# Side-chain replacements in a minibinder against YhbY

The target is the bacterial ribosome assembly RNA-binding protein YhbY: MRSLTGKQKRHLRGLGHHLNPVVQMGQKGTSEPLVLKVRHELRAHELIKIRVSSDCKASAKEAGAALAEQCDAQLVQVIGRMVLLYRGRTTDPEIELP

The starting design is a helical minibinder of 91 residues: MNEMEKKLEELLKKKSAEELIEIIENSKDEDIAVDFFVEMISDAYNRGDEERLKKIKEWVQSEEFKKVVERSSKEIQKDFGYMVHDVFGIQ

The site spans a target helix carrying R10, R13, G14 and H17, and a strand running from V76 to I79, followed by G80. Binder helix 3 meets R10 with D31 and D35, R13 with V38, and the end of the strand with Y45 and N46. Binder helix 6 lies against the target helix through I76, D79, Y82 and D86.

All structures and binding effects described here are computed, and none is measured experimentally. Each variant is compared with its parent, the best design up to that point, and replacement positions always refer to the binder.

## N to H at position 46

Predicted binding is far weaker. The parent's N46 hydrogen-bonds to the target backbone at V78 and G80. The histidine variant has no reliable pose, leaving the cause uncertain.

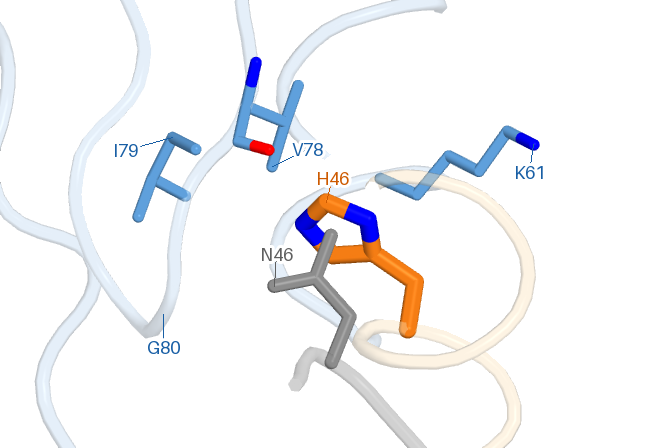
N to H at position 46 near target V78 and G80, with the old side chain gray, the new one orange and target residues blue. In every panel, a dashed line is a polar contact in that particular model; the text follows the consensus of the predictions, so the two can differ.

## V to D at position 38

This replacement is expected to reduce affinity sharply. Valine rests against target R13, and with aspartate the complex cannot be modelled confidently. Burying a short, charged group probably costs more than the nearby arginine repays.

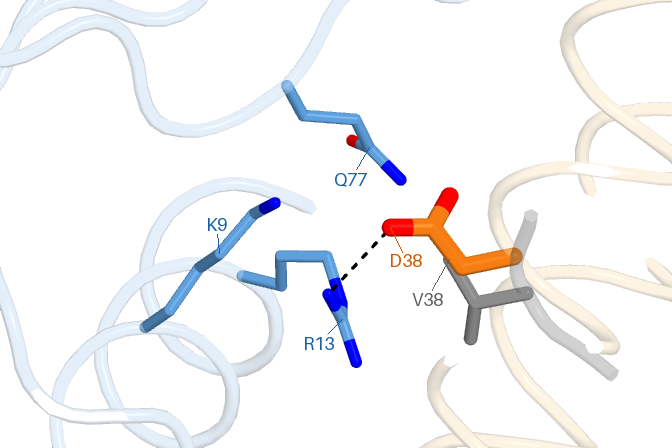
V to D at position 38, beside target R13 and Q77.

## Y to F at position 45

Predicted binding is essentially unchanged, and the parent stays. Both rings lie against target I79 and G80, suggesting that the hydroxyl adds little.

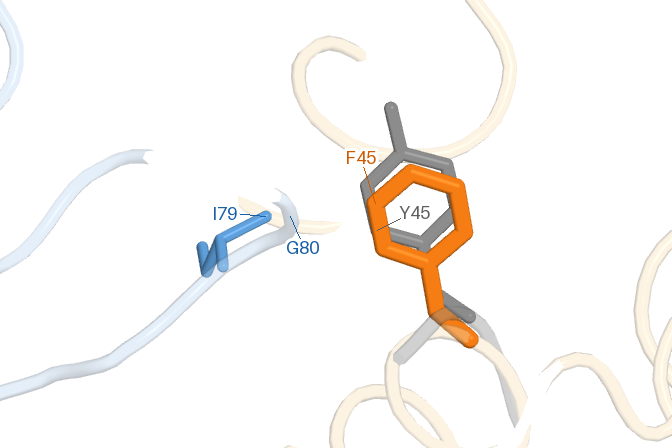
Y to F at position 45, with target I79 and G80.

## V to Y at position 38

The variant outperforms in silico and becomes the parent. Tyrosine keeps the contact with target R13, reaches Q77 and I79, and hydrogen-bonds to the V78 backbone. Bridging helix and strand probably explains the gain. Binder D86 also takes over from M83 against target I79.

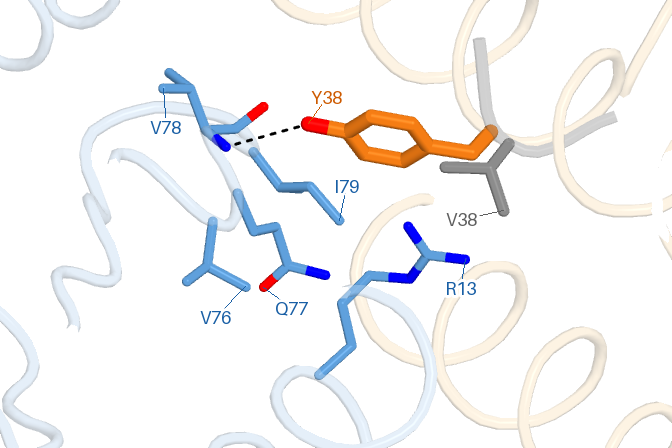
V to Y at position 38, among target R13, Q77, V78 and I79.

## V to A at position 87

Predicted binding is much stronger, and A87 is carried forward. Either residue only grazes target I79, so direct contacts do not explain the result. Elsewhere, binder S42 gains a hydrogen bond to the target V78 backbone, binder N46 moves from target V78 and G80 to S59 and K61, and binder E5 loses its salt bridge to target K9. The smaller side chain may let the helices settle differently.

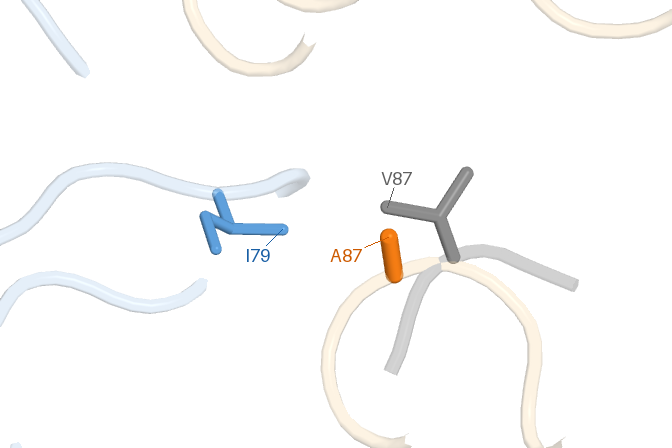
V to A at position 87, next to target I79.

## N to D at position 2, E to D at 18, S to A at 42 and N to D at 46

Together these underperform in silico. Positions 2 and 18 have no lasting target contact, and D46 still engages target S59 and K61. Alanine removes the hydroxyl that bonds to the target V78 backbone, a plausible cause that this variant does not isolate.

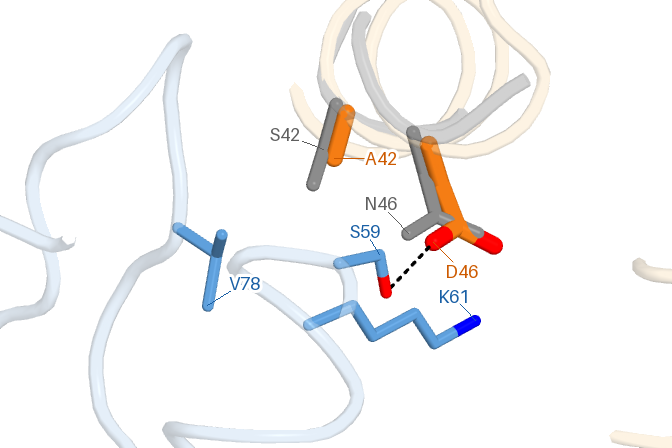
N to D at position 46 and S to A at 42, with target S59, K61 and V78.

## D to E at position 35, S to D at 42, Y to W at 45 and A to I at 87

A large loss of affinity is expected, and no dependable pose emerges. In the parent, D35 pairs with target R10, while the other three positions face the strand. Every replacement adds bulk, so crowding is possible, but the blame cannot be apportioned.

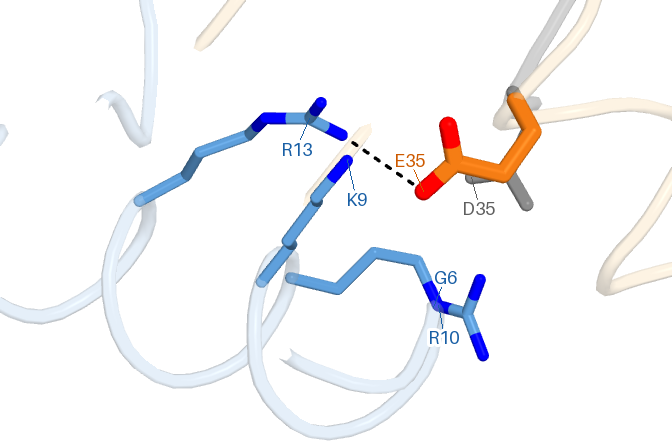
D to E at position 35, near target K9, R10 and R13.

## D to L at position 35, Y to Q at 38, N to V at 46 and E to K at 75

Predicted binding is weaker, and the pose shifts. L35 touches target R10 without a salt bridge, Q38 leaves the strand for the target helix, and V46 loses the bond to target S59. K75 makes no stable contact. New salt bridges from binder E9 and E39 to the target arginines apparently fail to compensate.

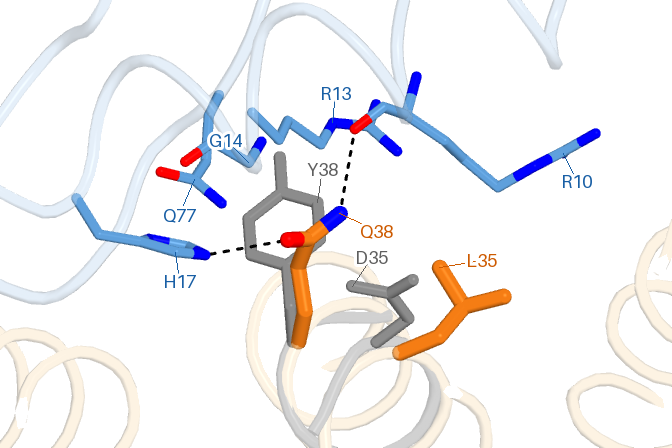
Y to Q at position 38 and D to L at 35 near target R10, R13 and H17, with the old binder overlaid on the new pose.

## S to P at position 42

This variant underperforms heavily in silico and cannot be placed reliably. Proline removes the hydroxyl bonded to the target V78 backbone and, lacking an amide hydrogen, probably distorts binder helix 3.

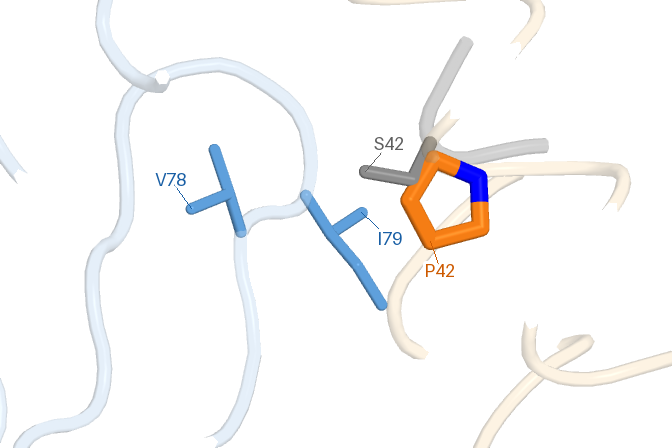
S to P at position 42, beside target V78 and I79.

## V to D at position 34, Y to L at 38, I to R at 41 and Y to T at 45

Predicted binding is far weaker, with no trustworthy pose. The set removes both helix 3 rings that meet the target strand, and puts charges where V34 touches target R10 and I41 skims target I79. Any of these could contribute.

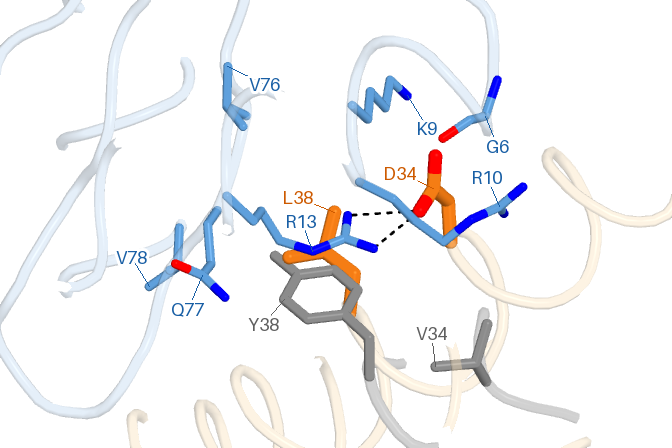
Y to L at position 38 and V to D at 34, with target R10, R13 and V78.

## V to E at position 34

Glutamate here is expected to reduce affinity greatly. It keeps valine's contact with target R10 and adds salt bridges to R10 and R13, while binder D79 loses its bridge to R10. These contacts hardly explain so large a drop. Another acid among binder D31, D35 and D79 may bring repulsion and a desolvation cost.

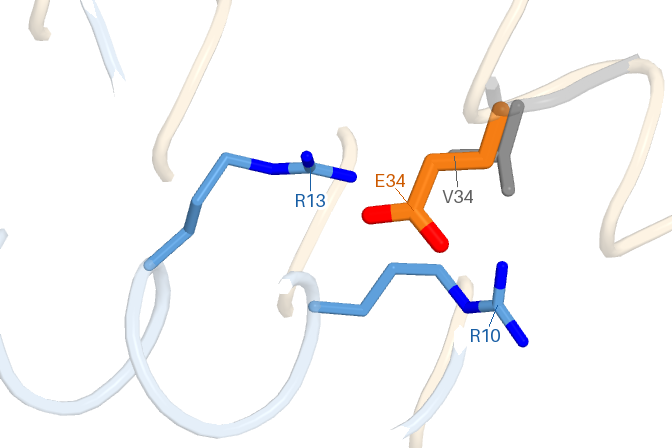
V to E at position 34, with target R10 and R13.

## Y to S at position 82

The variant underperforms in silico. Tyrosine covers target G14, H17 and H18 and hydrogen-bonds to H18. Serine bonds to the target backbone at R13 and H17 but packs only against H17, and binder D86 loses its bond to that histidine. The ring's broad coverage seems worth more than the new polar contacts.

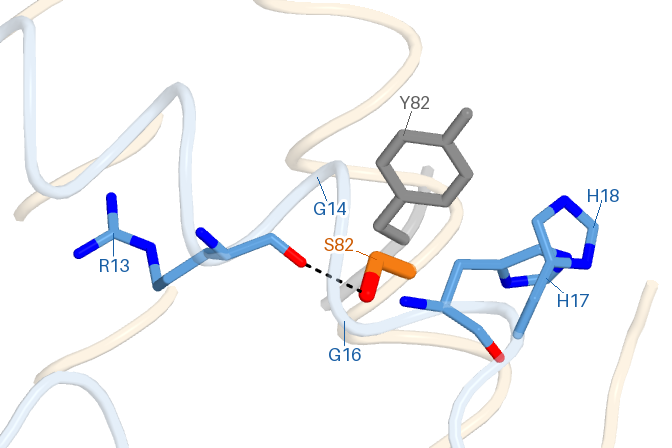
Y to S at position 82, near target G14, H17 and H18.

## I to V at position 41, Y to W at 45, D to T at 79 and D to G at 86

Predicted binding is much weaker. V41 has no persistent target contact, and W45 keeps target G80 but loses I79. T79 gives up the salt bridge to target R10, and G86 the hydrogen bond to target H17. Several losses may add up.

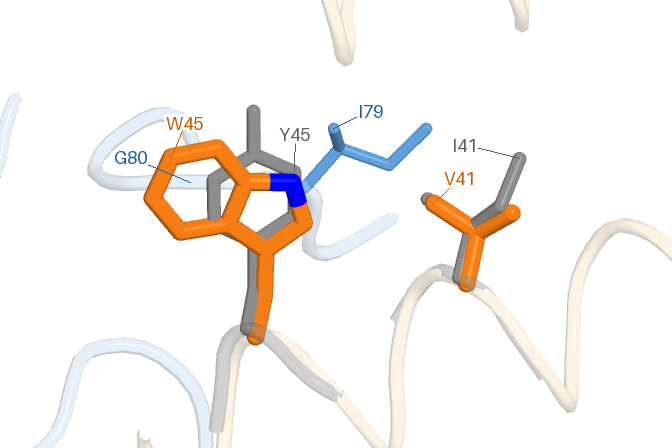
Y to W at position 45 and I to V at 41, beside target I79 and G80.

## D to E at position 86

Expected affinity is about level, so the parent is retained. Glutamate keeps the hydrogen bond to target H17, moves its packing to I79 and reaches target K49 for a salt bridge, without evident net benefit.

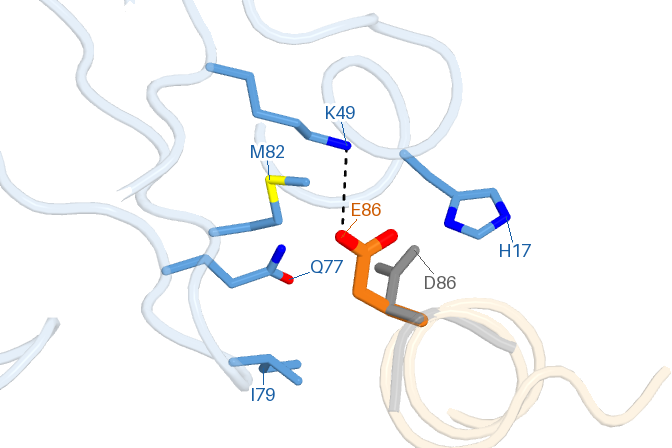
D to E at position 86, among target H17, K49 and I79.

## L to V at position 12, Y to F at 45, M to Y at 83 and D to E at 86

This combination is expected to enhance affinity, and all four replacements enter the parent. Where M83 has no stable contact, Y83 lies against target R13 and hydrogen-bonds to it. F45 preserves the ring's packing, E86 bonds to target H17 and Q77, and V12 stays off the interface. Because the replacements at 45 and 86 are neutral alone, Y83 is the likeliest contributor, though it is not tested separately.

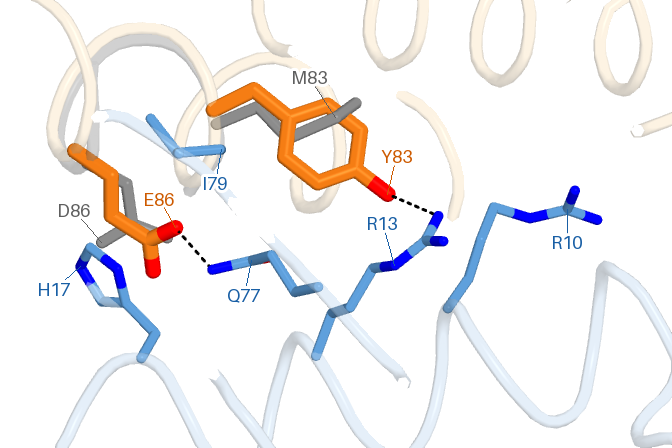
D to E at position 86 and M to Y at 83, with target R13, H17 and Q77.

## S to D at position 42

Predicted binding weakens drastically, and the pose becomes uncertain. Serine can donate a hydrogen bond to the target V78 backbone. Charged aspartate cannot, and probably sits poorly against the strand.

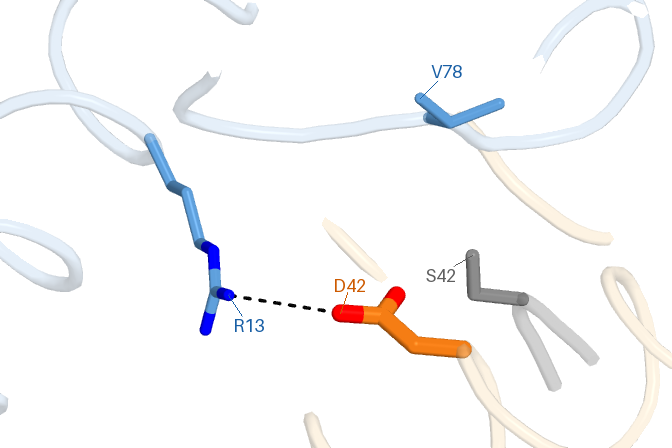
S to D at position 42, near target R13 and V78.

## E to D at position 86

The variant matches its parent in silico, and E86 stays. Aspartate loses the bond to target Q77 but retains H17 and I79, again suggesting that either acid serves.

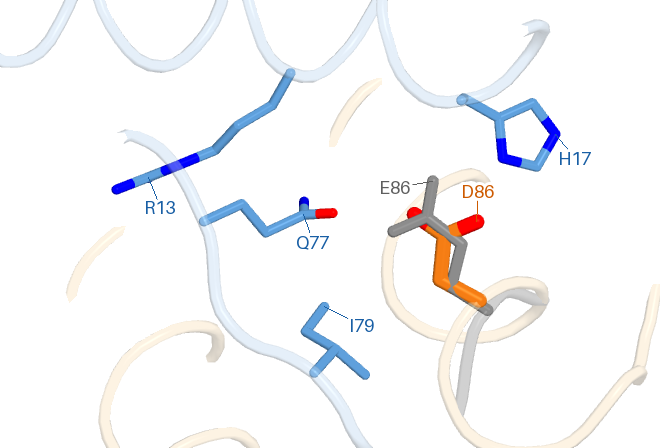
E to D at position 86, beside target H17, Q77 and I79.

## N to H at position 46, Y to L at 82, H to M at 85 and E to W at 86

These replacements are expected to reduce affinity severely. H46 still meets target S59 and K61, but without the K61 backbone bond. L82 loses target G14, M85 leaves target H17, and W86 trades hydrogen bonds to H17 and Q77 for added packing against target M82. A looser hold around H17 may matter, although histidine at 46 is also unfavorable alone in the starting design.

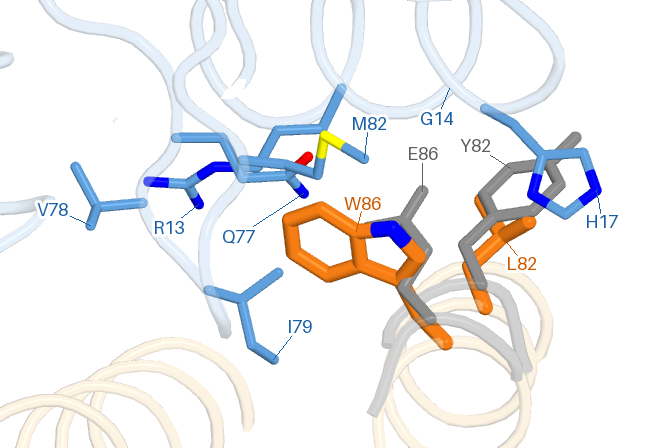
E to W at position 86 and Y to L at 82, among target G14, H17, I79 and M82.

## D to Y at position 31, F to R at 45, Y to M at 83 and A to Y at 87

The variant underperforms by a wide margin in silico and yields no credible pose. It removes the acid paired with target R10 and the rings lying on target I79 and R13, while adding bulk at 87. The individual effects cannot be separated.

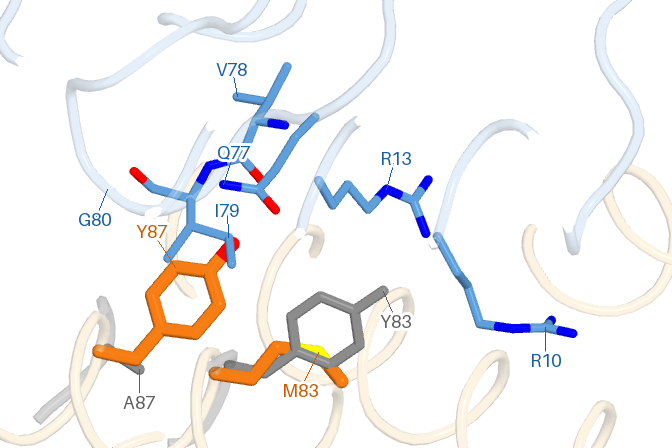
Y to M at position 83 and A to Y at 87 near target R13 and I79, with the variant overlaid on the parent's pose.

## The final design and what YhbY favors

The best design carries V to Y at position 38, V to A at 87, L to V at 12, Y to F at 45, M to Y at 83 and D to E at 86. Its modelled interface is confident, and its predicted binding is far stronger than the starting design's.

Its sequence is: MNEMEKKLEELVKKKSAEELIEIIENSKDEDIAVDFFYEMISDAFNRGDEERLKKIKEWVQSEEFKKVVERSSKEIQKDFGYYVHEAFGIQ

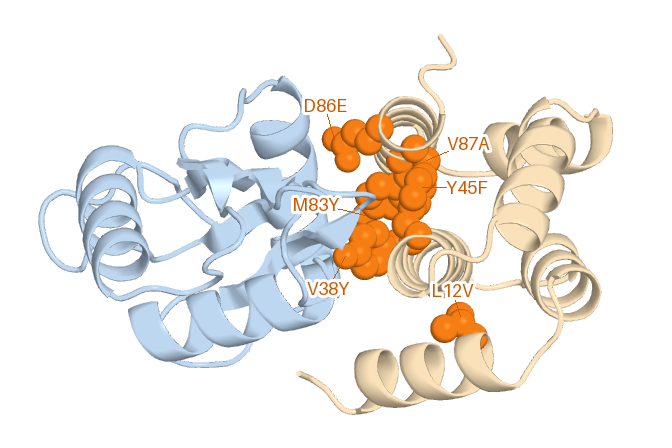
The final complex, with the target pale blue, the binder pale orange and side chains that differ from the start as orange spheres.

Along the target strand, the predictions favor a binder with tyrosine at 38, serine at 42 to bond to the backbone, phenylalanine or tyrosine at 45, asparagine at 46 and a small alanine at 87. Along the target helix, they favor tyrosine at 82 and either acid at 86 beside H17. Tyrosine at 83 against target R13 and aspartates at 31, 35 and 79 around target R10 also appear useful, on evidence from combined replacements only.

The predictions disfavor extra acids at binder positions 34, 38 and 42, even near arginine, along with proline at 42, histidine at 46 and loss of the ring at 82. At this site, fit and backbone hydrogen bonding appear to matter more than additional salt bridges.